The site on this DUF2442 domain-containing protein from Paenibacillus posed a mixed chemical problem. Aspartates and glutamates lay among hydrophobic side chains, spread over helices, strands and loops. A binder had to cover the nonpolar surface without burying carboxylates that lacked a partner.

The target sequence was: MNELRAVAIGPDRTEIVVGFGTNEELAAWYRSEVEVSEEEWADYTVSDFPLDKKLEWEDAGEMTLRELVADCSDFPIIAGWED

The starting binder, a nanobody, was: QVQLQESGGGLVQPGGSLRLSCAASGFTSSILGMRWYRQAPGEEREFVAFIKSGGDITNYADSVKGRFTISRDNGKNTLYLQMNSLKPEDTAVYFCVARLSTGPDSWGQGTQVTVSS

In silico complex, binder last:
């Protein structure tokens, strides 16, 4: 089963990746897209991010991440709108 | 690389109206949402209005609610800001901003709006 999901990536969970696949697959995509060095990566964490929790997004107001990205079709994407 | 070009600014009397436009081109990734920001002389940039790429969700700064309306053309990459009941405090350079699915936000160069007798 292939479900849309999200992970928070970074030293302080500063970026959110939305897409299909495992945490490892999404993180690999992120590393290739952002070109994070091996040295930098050592300090990164990858954790689940709730797709269906209502949250306040900078400038966009309150909605779920699923709602925020509902019009996208080019996954994986980086959705860095969290406060 | 997305490029944004604002237009429609000008001089208007208090109580008047203006419609700003923002033409977007050069897409290589999805636009998640678009915004208008403004900056008055000596002030920090201030959020004005947001619209999600599908057009179904909008949000406004309290200072403009009920007076300004953000919208997009269906099938075109053009963003609008209809500004009604303009006040001197709305005087600013207005910027169009696009949040992309990858990479940093893209900003236009701005268009001047001056509300004065």
């Amino acid at each position: 089963m292939n479900e849309l999901r999200a992970v928070a990536i970074g030293p302080d969970r500063t970026e959110i990746v939305v897409g299909f696949g495992t945490n490892e697959e999404l993180a690999a995509w992120y590393r290739s897209e952002v070109e994070v060095s091996e040295e930098e990566w050592a300090d990164y964490t990858v954790s689940d991010f709730p797709l269906d929790k209502k949250l306040e997004w900078e400038d966009a107001g309150e909605m779920t991440l699923r709602e925020l990205v509902a019009d996208c079709s080019d996954f994986p994407i980086i959705a860095g709108w969290e406060d | 690389q997305v490029q944004l070009q604002e237009s429609g600014g000008g001089l208007v009397q208090p109580g008047g109206s203006l419609r700003l436009s923002c033409a977007a081109s050069g897409f290589t990734s999805s636009i998640l949402g678009m915004r208008w920001y403004r900056q008055a002389p000596g002030e920090e940039r201030e959020f004005v209005a947001f619209i999600k790429s599908g057009g179904d969700i909008t949000n406004y700064a309290d200072s403009v609610k009920g007076r300004f309306t953000i919208s997009r053309d269906n099938g075109k990459n053009t963003l609008y800001l209809q500004m009604n009941s303009l006040k001197p405090e709305d005087t600013a350079v207005y910027f169009c901003v696009a949040r992309l699915s990858t990479g940093p936000d893209s900003w236009g160069q701005g268009t001047q709006v001056t509300v004065s007798s």

Residues are numbered sequentially along each chain, without an antibody numbering scheme. All structures and outcomes here were computed rather than measured, and real binding may differ.

## Round 1: L32N+G54A

It seemed that L32N+G54A, placed in the starting design, was unfavorable to predicted binding. In CDR1, L32 had rested against target A79, whereas asparagine only grazed that hydrophobic area. In CDR2, A54 kept the backbone hydrogen bond to target D71 and added contact with it. Lost nonpolar contact was a plausible cause, though the substitutions were not separated. Neither was kept.

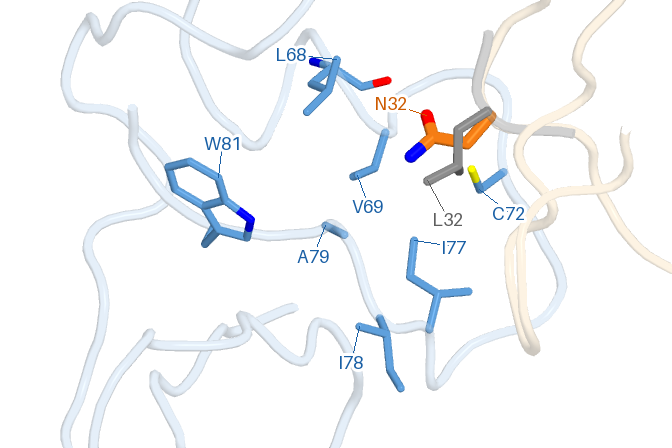
L32N near target L68, C72 and A79, with the old side chain gray, the new one orange and target residues blue. Here and below, any dashes link polar atoms that lie close in one sampled model; the text follows the consensus of the predictions, so the two can differ.

## Round 2: S29Y+T102R

Next came S29Y+T102R, which helped predicted binding. In CDR3, T102 had touched target W29. Arginine retained that contact, formed a salt bridge with target E33 and hydrogen-bonded to the backbone of target D74 and P76. Its long stem and charged tip suited an aromatic ring beside an acid. Y29 in CDR1 remained peripheral, so arginine was the likelier contributor. Both were carried forward.

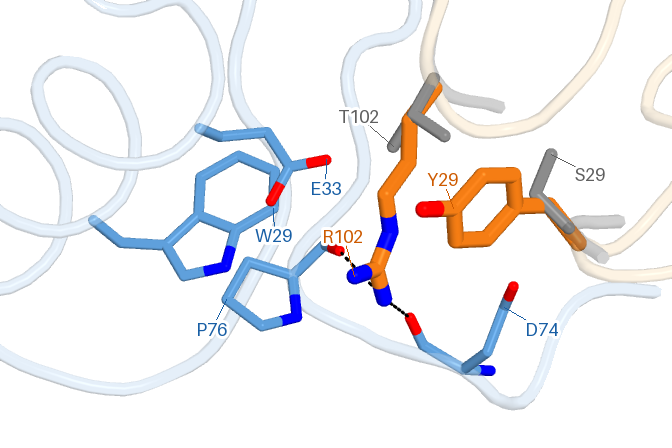
T102R and S29Y beside target W29, E33, D74 and P76.

## Round 3: I57N+S101A

Were the binder to take on I57N+S101A, the expected result would be weaker binding. N57 in CDR2 still met target M63, but offered a polar amide to a nonpolar neighbor. A101 in CDR3 lost serine's hydrogen bond to target D74 while keeping contact with target I77 and the backbone hydrogen bond to target I78. Either change could have been responsible, and the pair was dropped.

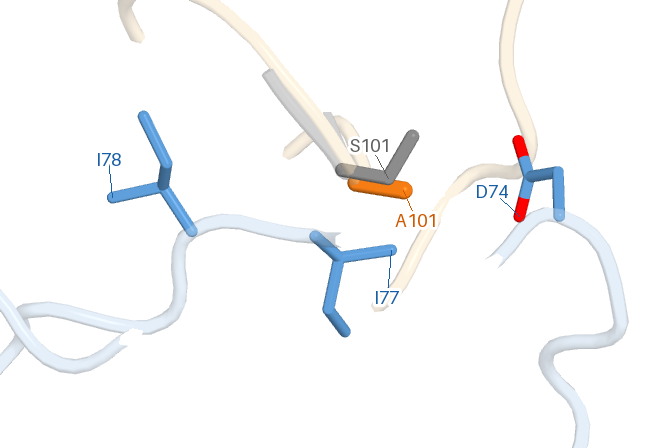
S101A near target D74, I77 and I78.

## Round 4: R99K

When introduced into the best design so far, R99K had essentially no effect on predicted binding. Both side chains lay against target W81, suggesting that either long, positive residue served at this CDR3 position. Arginine stayed.

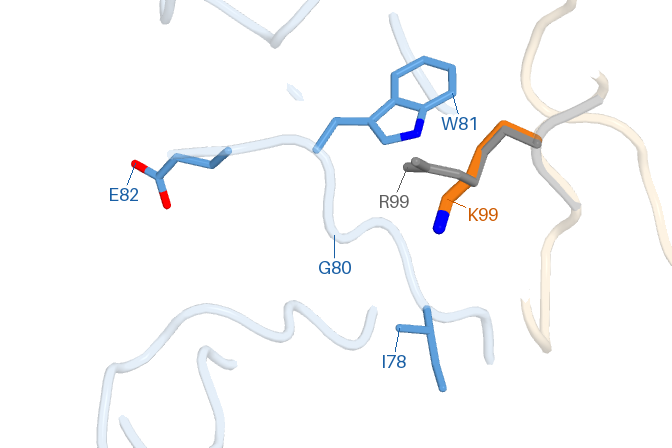
R99K beside target G80 and W81.

## Round 5: L32F+R35L

For the L32F+R35L variant, predicted binding deteriorated sharply. L32 had nestled against target C72 and W81, and R35, also in CDR1, had formed a salt bridge with target D59. The variant could not be placed reliably, so its contacts were unknown. Crowding by phenylalanine and loss of the charge pair were both possible causes. Neither substitution was retained.

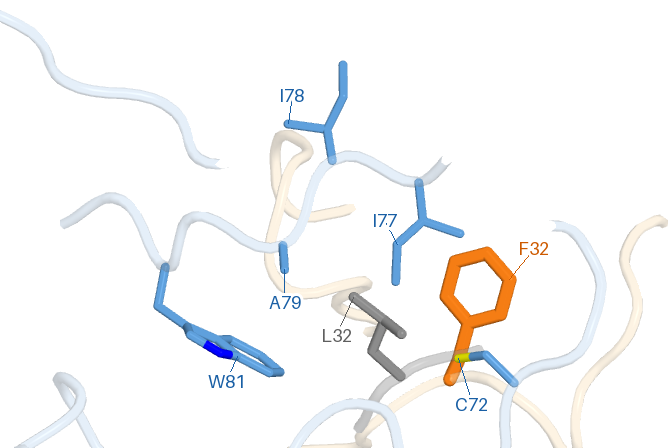
L32F overlaid on the earlier design's pose, near target C72, A79 and W81.

## Round 6: S101G+R102S

With S101G+R102S on the binder, predicted binding fell below that of the best design so far. Glycine kept the backbone bond to target I78 but gave up the contacts with target D74 and I77. Serine lacked arginine's reach and charge, losing target W29 and the bridge to target E33. A new hydrogen bond from binder Y29 to target E33 apparently did not compensate, and the variant was discarded.

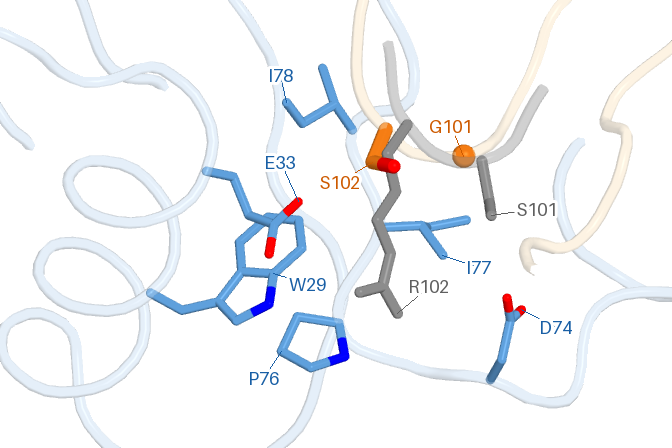
S101G and R102S near target W29, E33, D74 and I77.

## Round 7: R99L+R102S

R99L+R102S appeared unfavorable to predicted binding. L99 left target W81 and only brushed target L68. S102 hydrogen-bonded to the backbone of target I78 in place of arginine's wider network, and binder R35 lost its bridge to target D59. Removing positive charge probably suited this acidic surface poorly. Both arginines were kept.

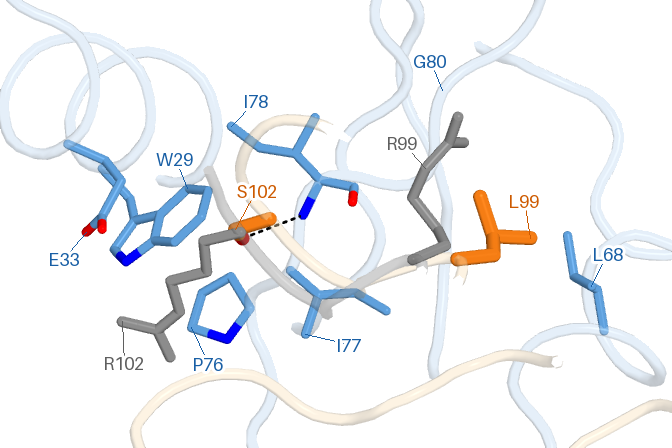
R99L and R102S near target W29, E33, L68 and I78.

## Round 8: Y29R+S30N

The next pair, Y29R+S30N, hurt predicted binding. R29 reached target D74 without forming a salt bridge. S30 had hydrogen-bonded to that aspartate through both backbone and side chain, whereas N30 bonded to the backbone of target S73 and D74. Binder S101 and R102 also lost hydrogen bonds, to target D74 and P76 respectively. The larger CDR1 residues may have disturbed a close-fitting polar network, and they were not kept.

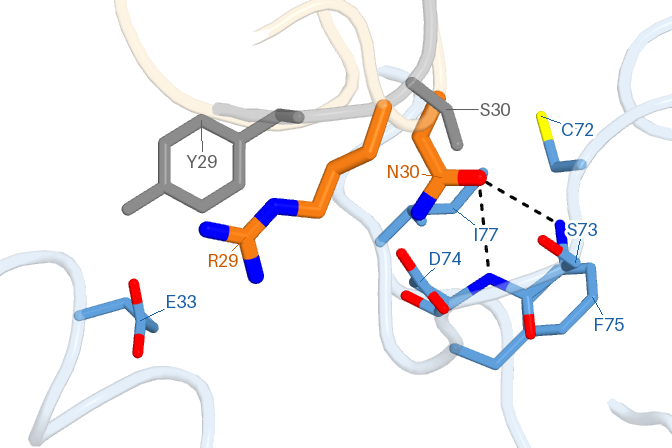
Y29R and S30N beside target C72, S73, D74 and I77.

## Round 9: L32N+R102S

Were L32N+R102S adopted, the predicted result would be a large loss of binding. No dependable arrangement of the complex emerged. The pair removed both the leucine that met target C72 and W81 and the arginine that spanned target W29 and E33. Each substitution had appeared in a milder loss, suggesting that weakening both sites together was especially costly. The best design so far stood.

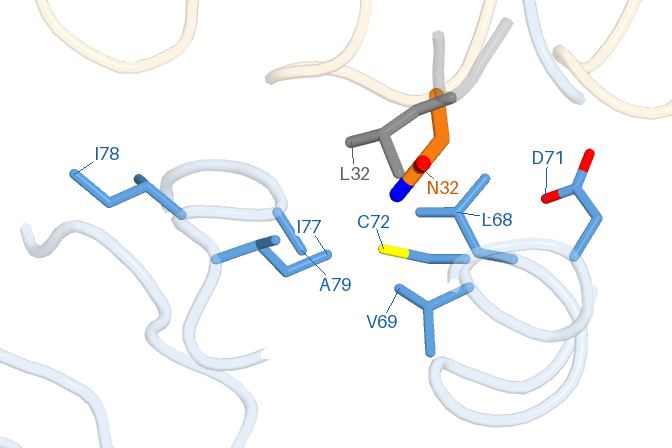
L32N near target L68, C72, I77 and A79.

## Round 10: R99M+R102Y

When introduced, R99M+R102Y impaired predicted binding. Methionine touched target L68 instead of W81. Tyrosine settled against target V34 and I78, without the salt bridge or backbone hydrogen bonds of R102, and binder S30 and S101 lost bonds to target D74. New hydrophobic contact seemed a poor exchange for these polar interactions, and the pair was dropped.

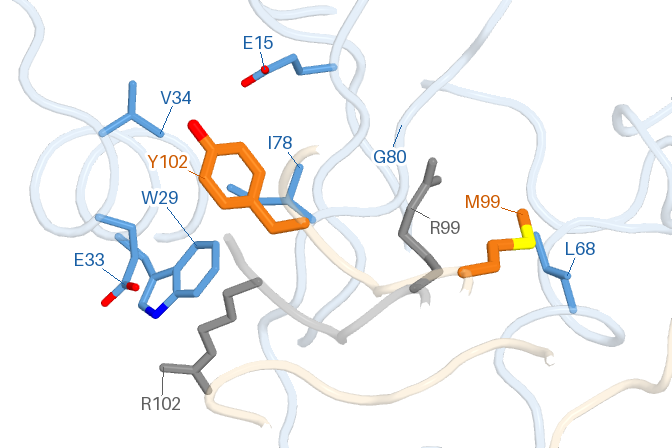
R99M and R102Y near target E33, V34, L68 and I78.

## Round 11: F50Q

For the F50Q variant, modelled binding deteriorated severely, and no trustworthy complex was obtained. F50 in CDR2 had covered target D59 and A60. This lone substitution showed the position's importance, presumably because a flexible amide could not replace a broad, nonpolar ring. Phenylalanine stayed.

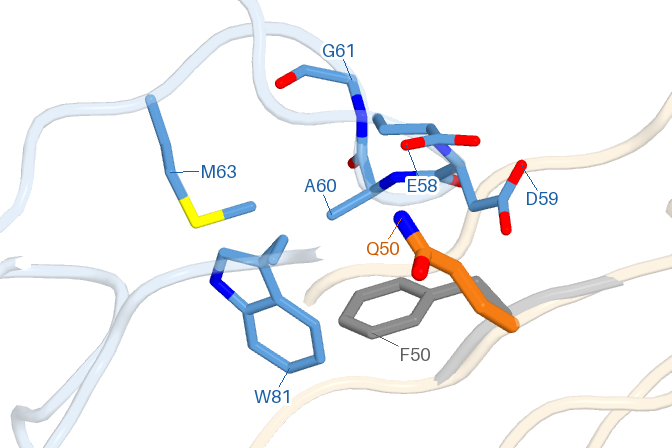
F50Q overlaid on the earlier design's pose, beside target D59, A60 and M63.

## Round 12: R35H+I57L

With R35H+I57L, predicted binding stayed about level. Histidine still touched target D59, exchanging the salt bridge for a hydrogen bond to its backbone. Leucine preserved the nonpolar contact with target M63. The result suggested that a salt bridge from position 35 was dispensable, but the pair was not carried forward.

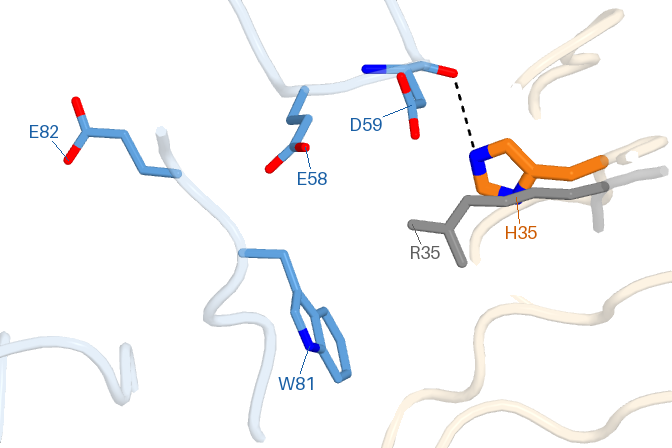
R35H beside target E58, D59 and W81.

## Round 13: R35L+S101A

It seemed that R35L+S101A was favorable to predicted binding. Leucine stayed against target D59, while binder R99 took over the salt bridge and hydrogen-bonded to the backbone of target E58. Removing a neighboring positive charge may have freed R99 for that role. A101 lost the bond to target D74 but held target I77 and I78 as before.

Both substitutions were kept, although neither could be credited alone. Their success together cast suspicion on their earlier partners, L32F and I57N.

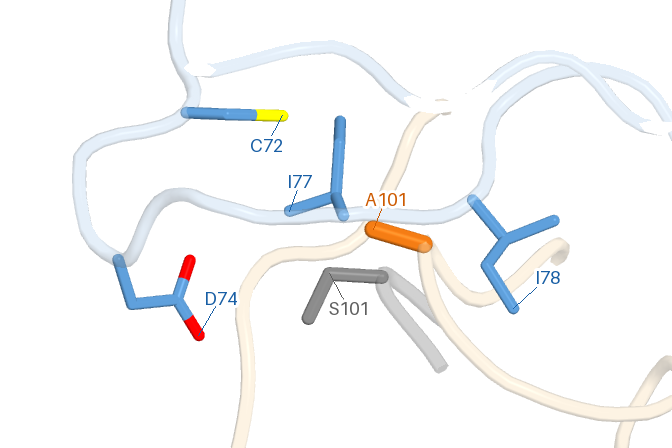
S101A near target C72, D74, I77 and I78.

## Round 14: L35N+I57N

Then came L35N+I57N, which hurt predicted binding. N35 made only glancing contact with target D59, and binder R99 lost its bridge to that residue. N57 still touched target M63, as in round 3. Both positions seemed poorly served by a small amide, so leucine and isoleucine remained.

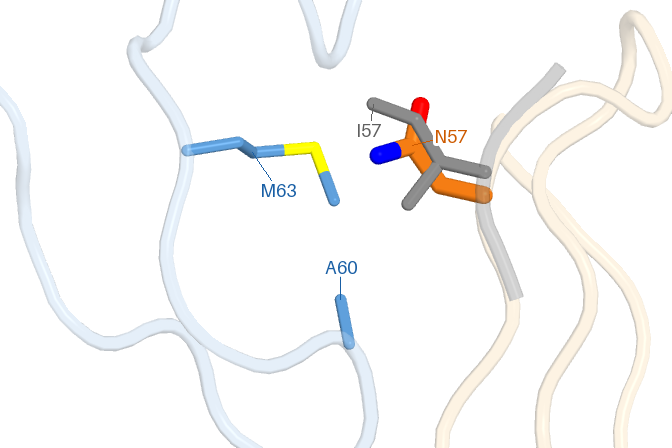
I57N beside target A60 and M63.

## Round 15: L35N+R99K

Were the binder to carry L35N+R99K, weaker binding would be expected. N35 again scarcely reached target D59. Lysine kept the salt bridge and touched target W81, but lost the bond to the backbone of target E58. The neutral result of round 4 pointed toward asparagine as the cause, although R99 had since acquired a new role. Neither was kept.

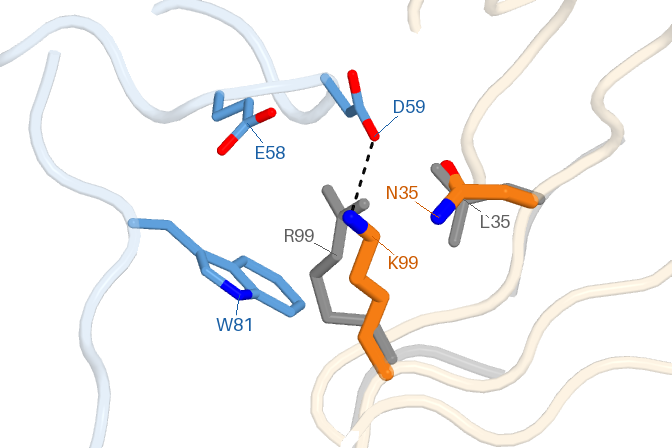
L35N and R99K near target E58, D59 and W81.

## Round 16: K52Y+R99K

When introduced, K52Y+R99K greatly impaired predicted binding, leaving the binder's placement uncertain. K52 in CDR2 had lain along target M63, E67 and L68, hydrogen-bonding to the E67 backbone and forming a salt bridge with target D71. A bulky, neutral tyrosine could hardly reproduce this. Since R99K had featured in milder outcomes, K52Y was the likelier cause. The pair was discarded.

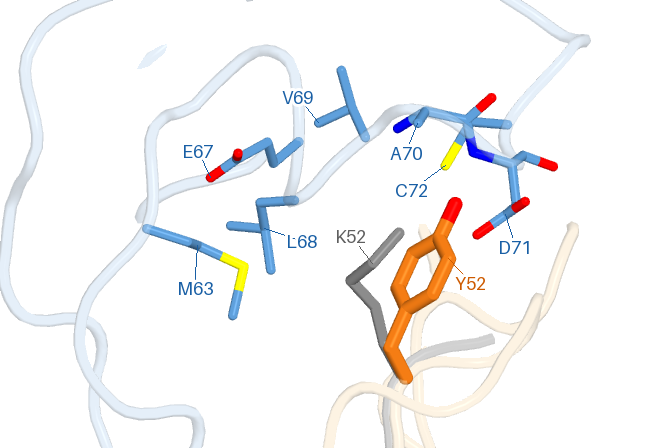
K52Y overlaid on the earlier design's pose, near target M63, E67, L68 and D71.

## Round 17: P104R

For the P104R variant, predicted binding improved. Neither residue at this CDR3 position made lasting contact with the target, so direct contacts did not explain the gain. Binder R102, however, acquired a salt bridge with target D74. Releasing proline's constraint on the loop, or adding positive charge near an acidic target, may have helped. The substitution was kept.

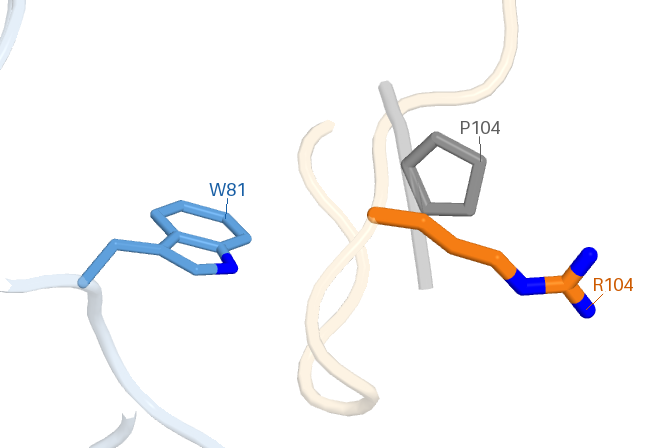
P104R shown with target W81.

## The resulting design

The best design overall carried S29Y+R35L+S101A+T102R+P104R. Its predicted binding was far better than that of the start, and its interface was modelled with confidence.

Its sequence was: QVQLQESGGGLVQPGGSLRLSCAASGFTYSILGMLWYRQAPGEEREFVAFIKSGGDITNYADSVKGRFTISRDNGKNTLYLQMNSLKPEDTAVYFCVARLARGRDSWGQGTQVTVSS

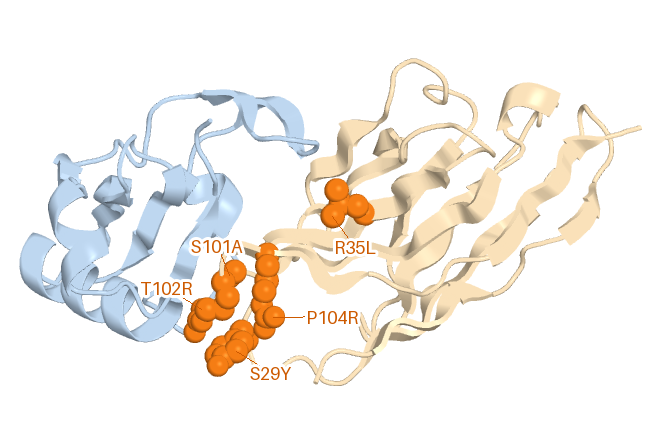
The final complex, with the target pale blue, the binder pale orange and side chains that differ from the start as orange spheres.

The predictions favored long, positive side chains placed to reach the target's acids: binder K52 at target D71, R99 at target D59, and R102 at target E33 and D74, beside W29. Arginine was also favored at binder position 104, apparently indirectly.

Nonpolar side chains carried the surface between these charge pairs. The preferred binder residues were F50 over target D59 and A60, L32 against target L68 and A79, and an aliphatic residue at 57 against target M63. Binder L35 joined framework Y37 and F47 around target D59. Small residues suited binder positions 30 and 101, with serine hydrogen-bonding to target D74 and alanine pairing its backbone with target I78.

The predictions most directly disfavored glutamine at binder position 50. Evidence from paired substitutions also argued against asparagine at 30, 32, 35 or 57, aromatic rings at 32 or 52, and neutral replacements for R99 or R102.